# Tuning a minibinder against a DinB-like protein

Target, a DinB-like domain-containing protein from the Terrabacteria group: MRPIDQEVFQRFQTLTKAYWQALDMAVQQNSDKELRQEPRGGGRDVTGIVRHLLDSDAGYLSALGRRLKKSPEIELDEERDLTRQAVLNALAAAMHGERPERGPRGGMIWKPRYFVRRLAWHVLDHVWEIENRVM

Starting binder, 75 residues: DRSEIFKELLKLLKRIIKKGSADEGEMEQIKRLIKKIEALLKTEPNESIKAILKIMYAIALDILQDFKEKNDKNQ

Predicted structure:
């Protein structure tokens, strides 16, 4: 597996931080607001959406070959910071060629560009959800 | 207008991510979305919405760059 070059790494890092800024802005603007119920019933509130995104990020890290260990009692802000640092570490590792394409453990199948796209798509989807469901 | 661009881009990205590649028709859609996003970025006053547009723009450019890299290196 080939490492990503410095220019690509910097672009992915910049994009990833932009994803987080957009999410944080949407959460901050809407954290005290009610969200309309989904047509099929239910739907997450803003805090639930944030938790869902963090859970998904842990899964995306796993698909990149990185395991994120979290205490069951972790507070939401601490979980966010831990998860975001793990993402940055994963991108840095990819620059140095430290992730196997198909290593001895066989679990990592995502390329760094695909990982960044999945993060971006998922954040956009849920920021859009918040903006459309705010009452 | 912004709503339609969001929906179109998200649908397109989901399809491309699932396939692992984009065909020529999808690449033309990406190019059209880029122009629309550029136009919206010039006038968008809301910083949260502007940040979303920048993400959409960056993803679309990354897909175009990936397509160009595959064509150049495989030629």
């Amino acid at each position: 597996m080939r490492p990503i070059d410095q220019e690509v790494f910097q672009r992915f890092q910049t994009l990833t931080k932009a994803y987080w800024q957009a999410l944080d802005m949407a959460v901050q603007q809407n954290s005290d607001k009610e969200l309309r119920q989904e047509p099929r019933g239910g739907g997450r509130d803003v805090t639930g959406i944030v938790r869902h995104l963090l859970d998904s990020d842990a899964g995306y890290l796993s698909a990149l070959g990185r395991r994120l260990k979290k205490s069951p009692e972790i507070e939401l802000d601490e979980e966010r910071d831990l998860t975001r640092q793990a993402v940055l570490n994963a991108l840095a590792a990819a620059m140095h060629g430290e992730r196997p394409e198909r290593g001895p453990r066989g679990g990592m199948i995502w390329k760094p560009r695909y990982f960044v796209r999945r993060l971006a798509w998922h954040v956009l989807d849920h920021v859009w959800e918040i903006e459309n469901r705010v009452m | 207008d912004r709503s339609e661009i969001f929906k179109e881009l998200l649908k397109l990205l989901k399809r491309i991510i699932k396939k692992g590649s984009a065909d020529e028709g999808e690449m033309e859609q990406i190019k059209r979305l880029i122009k629309k996003i550029e136009a919206l970025l010039k006038t968008e006053p809301n910083e949260s919405i502007k940040a979303i547009l920048k993400i959409m723009y960056a993803i679309a450019l990354d897909i175009l760059q990936d397509f160009k890299e595959k064509n150049d290196k495989n030629q």

The site is a helical surface of the target, with nonpolar residues such as L15, W121, L124 and W128 alongside charged ones such as R11, R117 and E131. The binder meets it with its first and third helices.

No binder here has been made or tested; structures and outcomes alike are computed. Changes are always to the binder, and the starting design is the first running best.

## A to S at position 51

Does A to S at position 51 bring stronger predicted binding than the running best?

Result: No, it is about the same, and the change is not kept. Both small side chains rest against target A22, so the added hydroxyl seems tolerated but unhelpful.

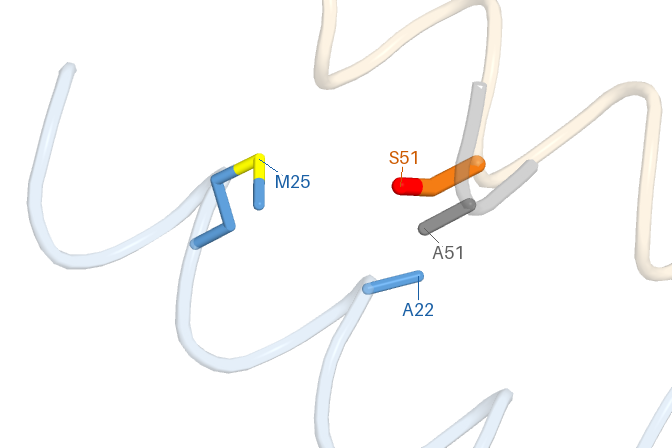
A to S at position 51 near target A22 and M25, with the old side chain gray, the new one orange and target residues blue. In every panel, a dashed line is a polar contact in that particular model; a bond that most other predictions lack is treated as absent in the text.

## I to L at position 17

Is I to L at position 17 bad news for predicted binding?

Result: Neither good nor bad, so I17 stays. Leucine, equally large and nonpolar, keeps target Y114, R117 and W121 but loses R118.

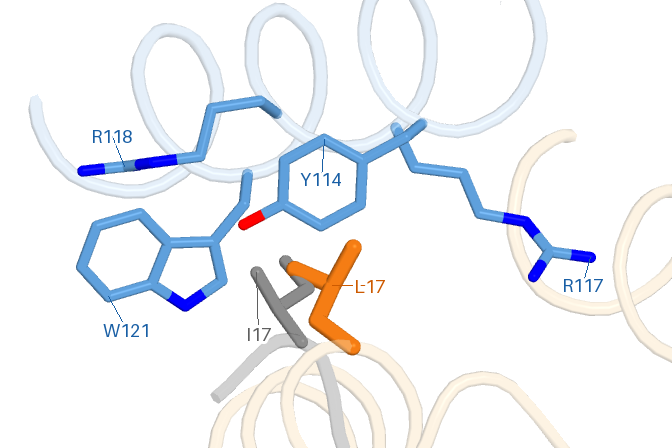
I to L at position 17, with target Y114, R117, R118 and W121.

## I to E at position 55

Does I to E at position 55 tighten or loosen the modelled complex?

Result: It loosens it and is dropped. Binder I55, in the third helix, lies against target A18, Y19 and L124. The variant cannot be placed reliably, so its contacts are unknown, but burying a charge in this nonpolar patch is probably costly.

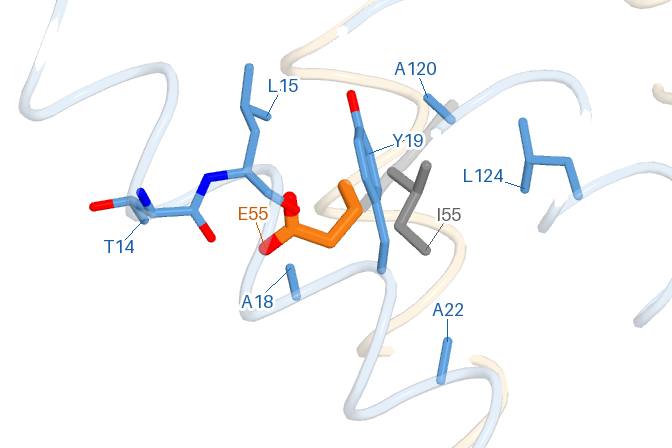
I to E at position 55, overlaid on the earlier design's pose, with target A18, Y19 and L124.

## S to Q at position 3, I to F at 55, D to V at 62

Is the variant with S to Q at position 3, I to F at 55 and D to V at 62 a stronger predicted binder?

Result: Yes, and it becomes the running best. Binder F55 keeps isoleucine's partners and also reaches target L15, A22 and V123. Binder V62 trades salt bridges with target R11, R113 and R117 for packing against R11, F12 and L15. Position 3 still touches target W128. Fuller nonpolar packing plausibly helps, though no single change can be credited.

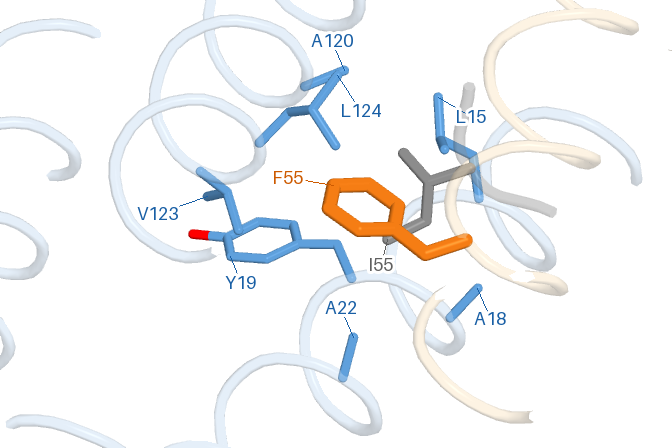
I to F at position 55, with target L15, Y19, A22, V123 and L124.

## L to Q at position 13

Would L to Q at position 13 tighten or loosen the predicted grip?

Result: Loosen it, so L13 stays. This first-helix leucine touches target A120 and W121, while glutamine keeps only W121. A polar amide likely suits this nonpolar spot poorly.

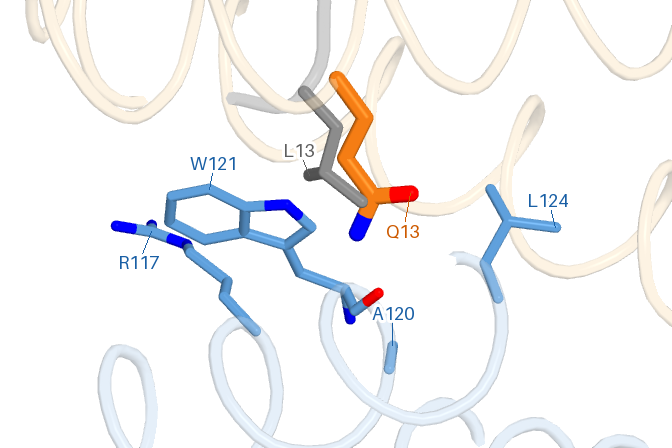
L to Q at position 13, with target A120 and W121.

## K to S at position 14, A to T at 51, I to V at 59

Is it true that K to S at position 14, A to T at 51 and I to V at 59 together weaken predicted binding?

Result: Yes, and none is kept. The shorter binder V59 holds target L15 but loses A120 and L124. Binder T51 keeps target A22 but loses Q21, and position 14 still touches target W121. Thinner packing may be responsible, but the changes are not separated.

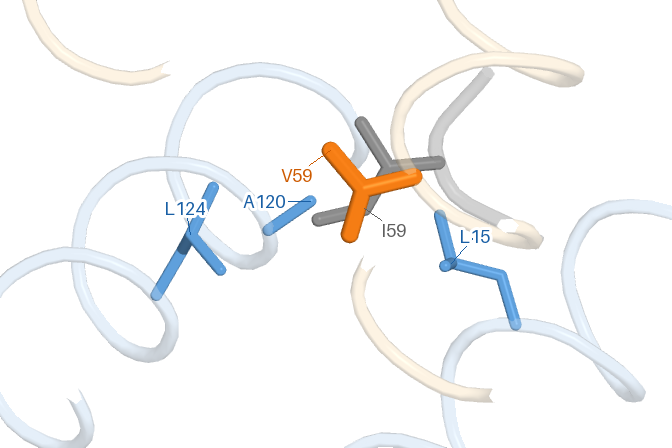
I to V at position 59, with target L15, A120 and L124.

## K to W at position 14

Does K to W at position 14 bring stronger predicted binding?

Result: Yes, and this variant is the new running best. Both residues lie against target W121, but tryptophan's broad ring probably covers it better than a flexible lysine does.

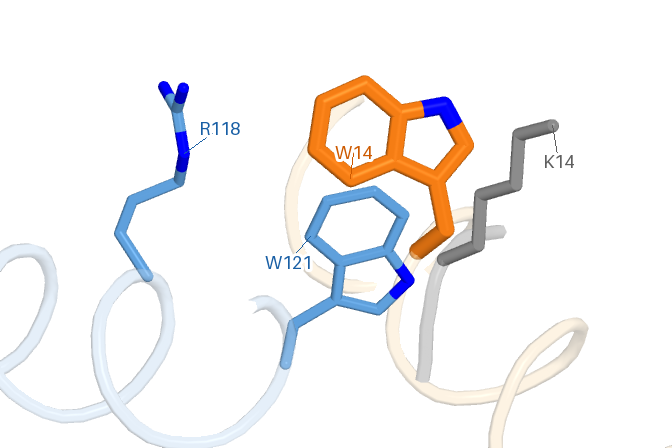
K to W at position 14, with target R118 and W121.

## W to E at position 14, S to V at 48, K to R at 70

Are W to E at position 14, S to V at 48 and K to R at 70 bad news for predicted binding?

Result: Yes, and all are dropped. Binder E14 only grazes target W121, and position 70 loses its contact with the target's R2. Binder V48 adds target A26 to M25 and Q29. Losing the ring is a plausible cause, though it is not isolated here.

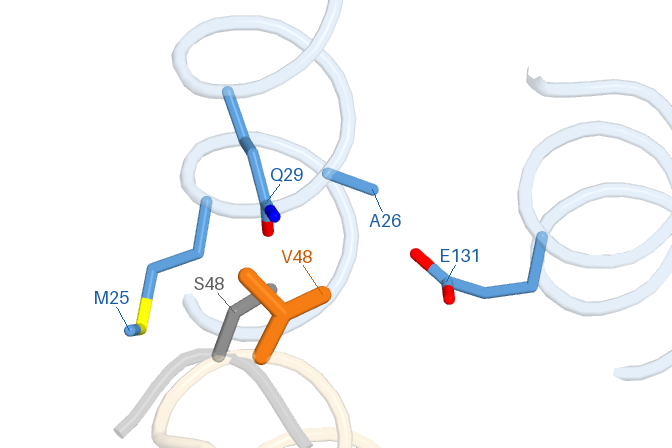
S to V at position 48, with target M25, A26 and Q29.

## F to E at position 6

Does F to E at position 6 tighten or loosen the modelled complex?

Result: It tightens it, giving a new running best. Glutamate keeps target L124 and W128, loses V127 and sits near the like-charged E131. Binder I52 gains contact with target E131, but the contacts do not really explain the improvement.

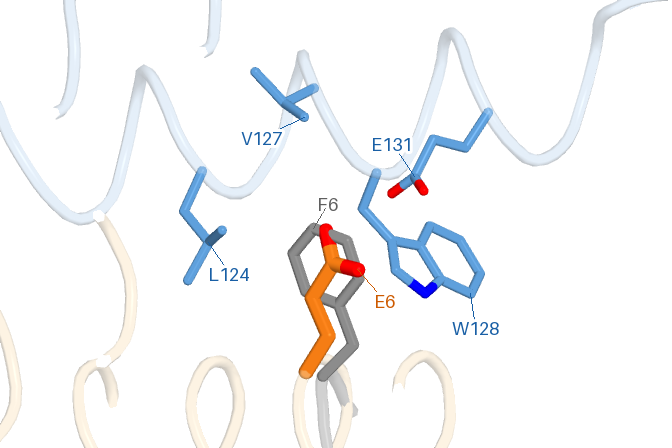
F to E at position 6, with target L124, V127, W128 and E131.

## I to L at position 17

Is the variant with I to L at position 17 a stronger predicted binder than the current running best?

Result: No, about equivalent, so I17 remains. Both isomers touch target Y114, R117, R118 and W121, suggesting that branching matters little here.

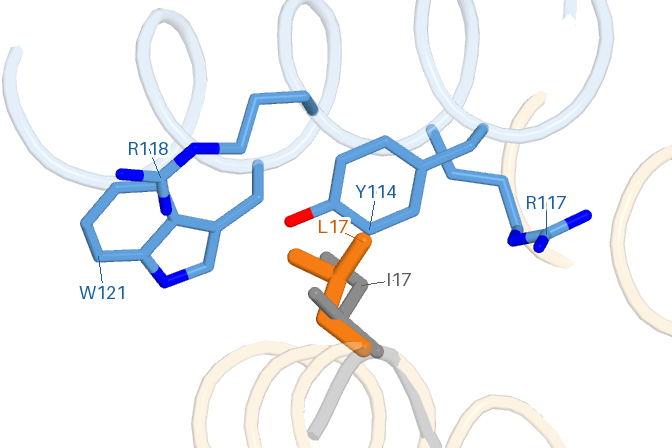
I to L at position 17, with target Y114, R117, R118 and W121.

## F to Y at position 67

Would F to Y at position 67 tighten or loosen the predicted grip?

Result: Loosen it, so F67 stays. Phenylalanine, late in the third helix, leans on target R117, whereas tyrosine finds no lasting contact. Its hydroxyl may favor a different ring placement.

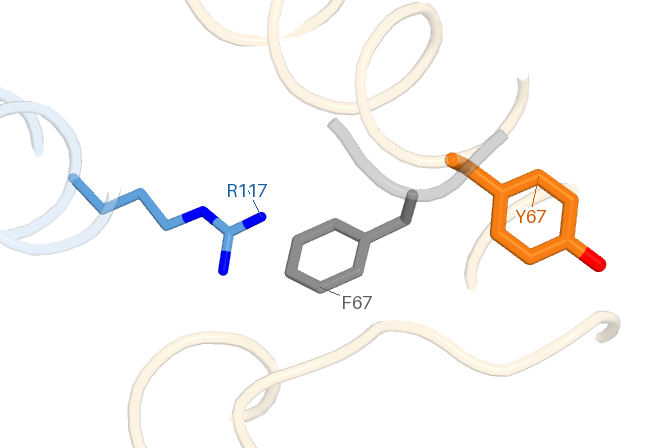
F to Y at position 67, with target R117.

## Q to L at position 65

Is it true that Q to L at position 65 weakens predicted binding?

Result: No, binding is comparable, and Q65 is retained. Either side chain lies against target R11, so extra nonpolar character apparently adds little.

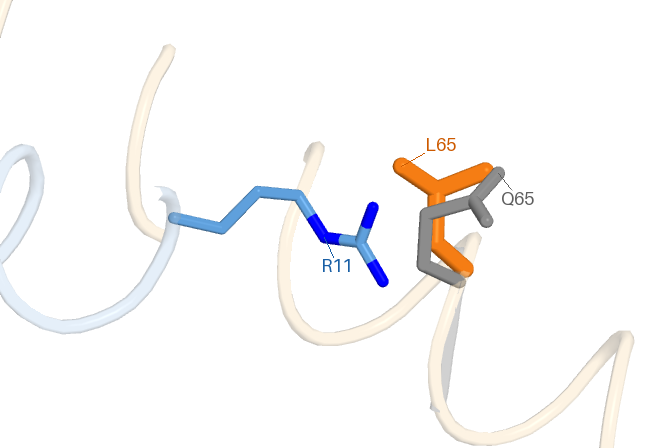
Q to L at position 65, with target R11.

## K to W at position 54

Does K to W at position 54 bring stronger predicted binding?

Result: No, binding weakens, and K54 stays. Lysine only brushes target A18, and tryptophan makes no stable contact, so the ring seems to have nothing to cover. Binder V62 also loses target R11.

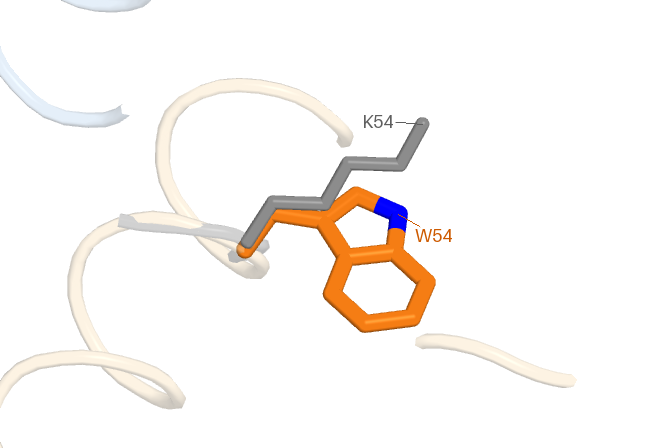
K to W at position 54, with no target residue near enough to draw.

## R to H at position 2

Is R to H at position 2 bad news for predicted binding?

Result: No, it is good news, and this variant becomes the running best. Binder R2 forms a salt bridge with target E131, while histidine hydrogen-bonds to it and packs against it. Binder L10, L13 and M56 gain target W121, A120 and L124 respectively, though binder E6 loses L124. The compact ring may let the helices settle better.

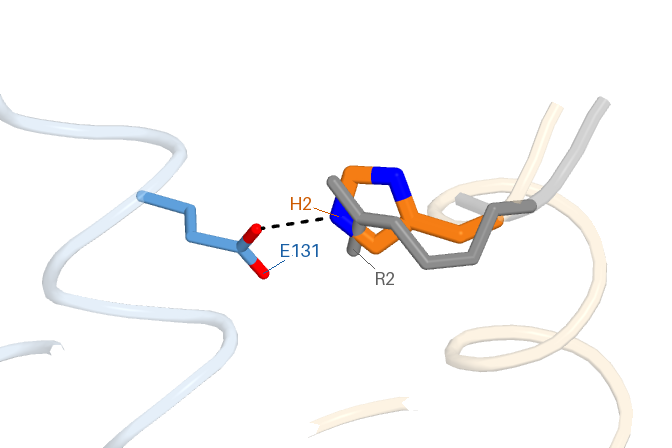
R to H at position 2, with target E131.

## E to Q at position 6, A to S at 51, I to R at 52

Do E to Q at position 6, A to S at 51 and I to R at 52 tighten or loosen the modelled complex?

Result: They loosen it and are dropped. Binder Q6 and S51 hydrogen-bond to the target backbone at L124 and A22 respectively. Binder R52 keeps target V127 and adds a salt bridge to E131. These gains do not explain the outcome, though new polar bonds may fail to repay the cost of shedding water.

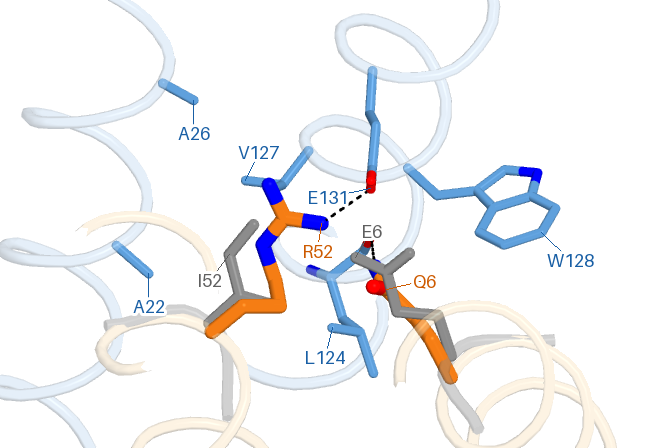
E to Q at position 6 and I to R at 52, with target L124, V127, W128 and E131.

## I to L at position 17

With binder H2 in place, is the variant with I to L at position 17 a stronger predicted binder?

Result: No, about equivalent, and I17 is kept. Leucine again matches isoleucine's contacts with target Y114, R117, R118 and W121.

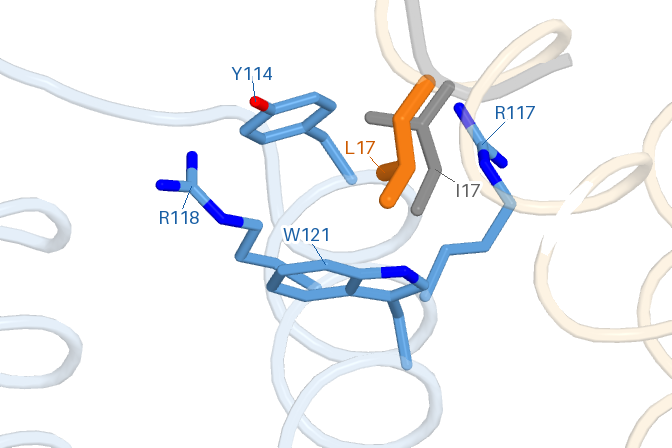
I to L at position 17, with target Y114, R117, R118 and W121.

## The overall best

The best design carries H2, Q3, E6, W14, F55 and V62. It is predicted to bind far better than the start, with a confidently modelled interface.

Final sequence: DHQEIEKELLKLLWRIIKKGSADEGEMEQIKRLIKKIEALLKTEPNESIKAILKFMYAIALVILQDFKEKNDKNQ

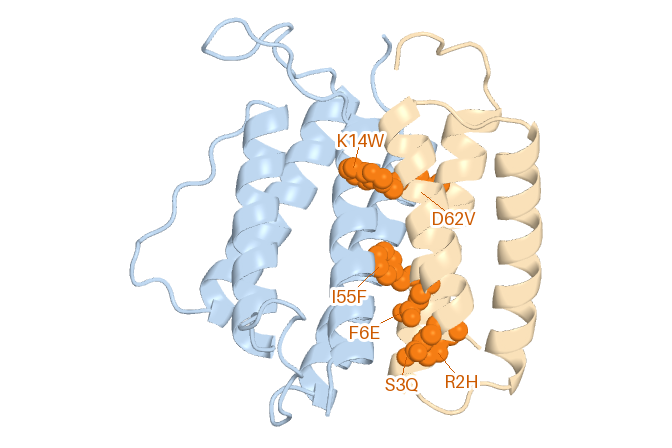
The final complex, with the target pale blue, the binder pale orange and side chains that differ from the start as orange spheres.

## What this target wants

The predictions favor broad nonpolar packing. On the binder's first helix, L10, L13, W14 and I17 gather around target W121, with leucine serving equally at 17. On the third, F55, I59 and V62 cover the patch around target L15, though their individual contributions are unresolved.

Toward the edges, the predictions favor binder H2 against target E131, binder F67 against target R117 and, for unclear reasons, glutamate over phenylalanine at position 6. Binder D66 keeps its salt bridges to target R113 and R117.

They argue against glutamate at binder position 55, glutamine at 13, tyrosine at 67 and tryptophan at 54. Added hydrogen bonds and salt bridges do not by themselves ensure stronger predicted binding.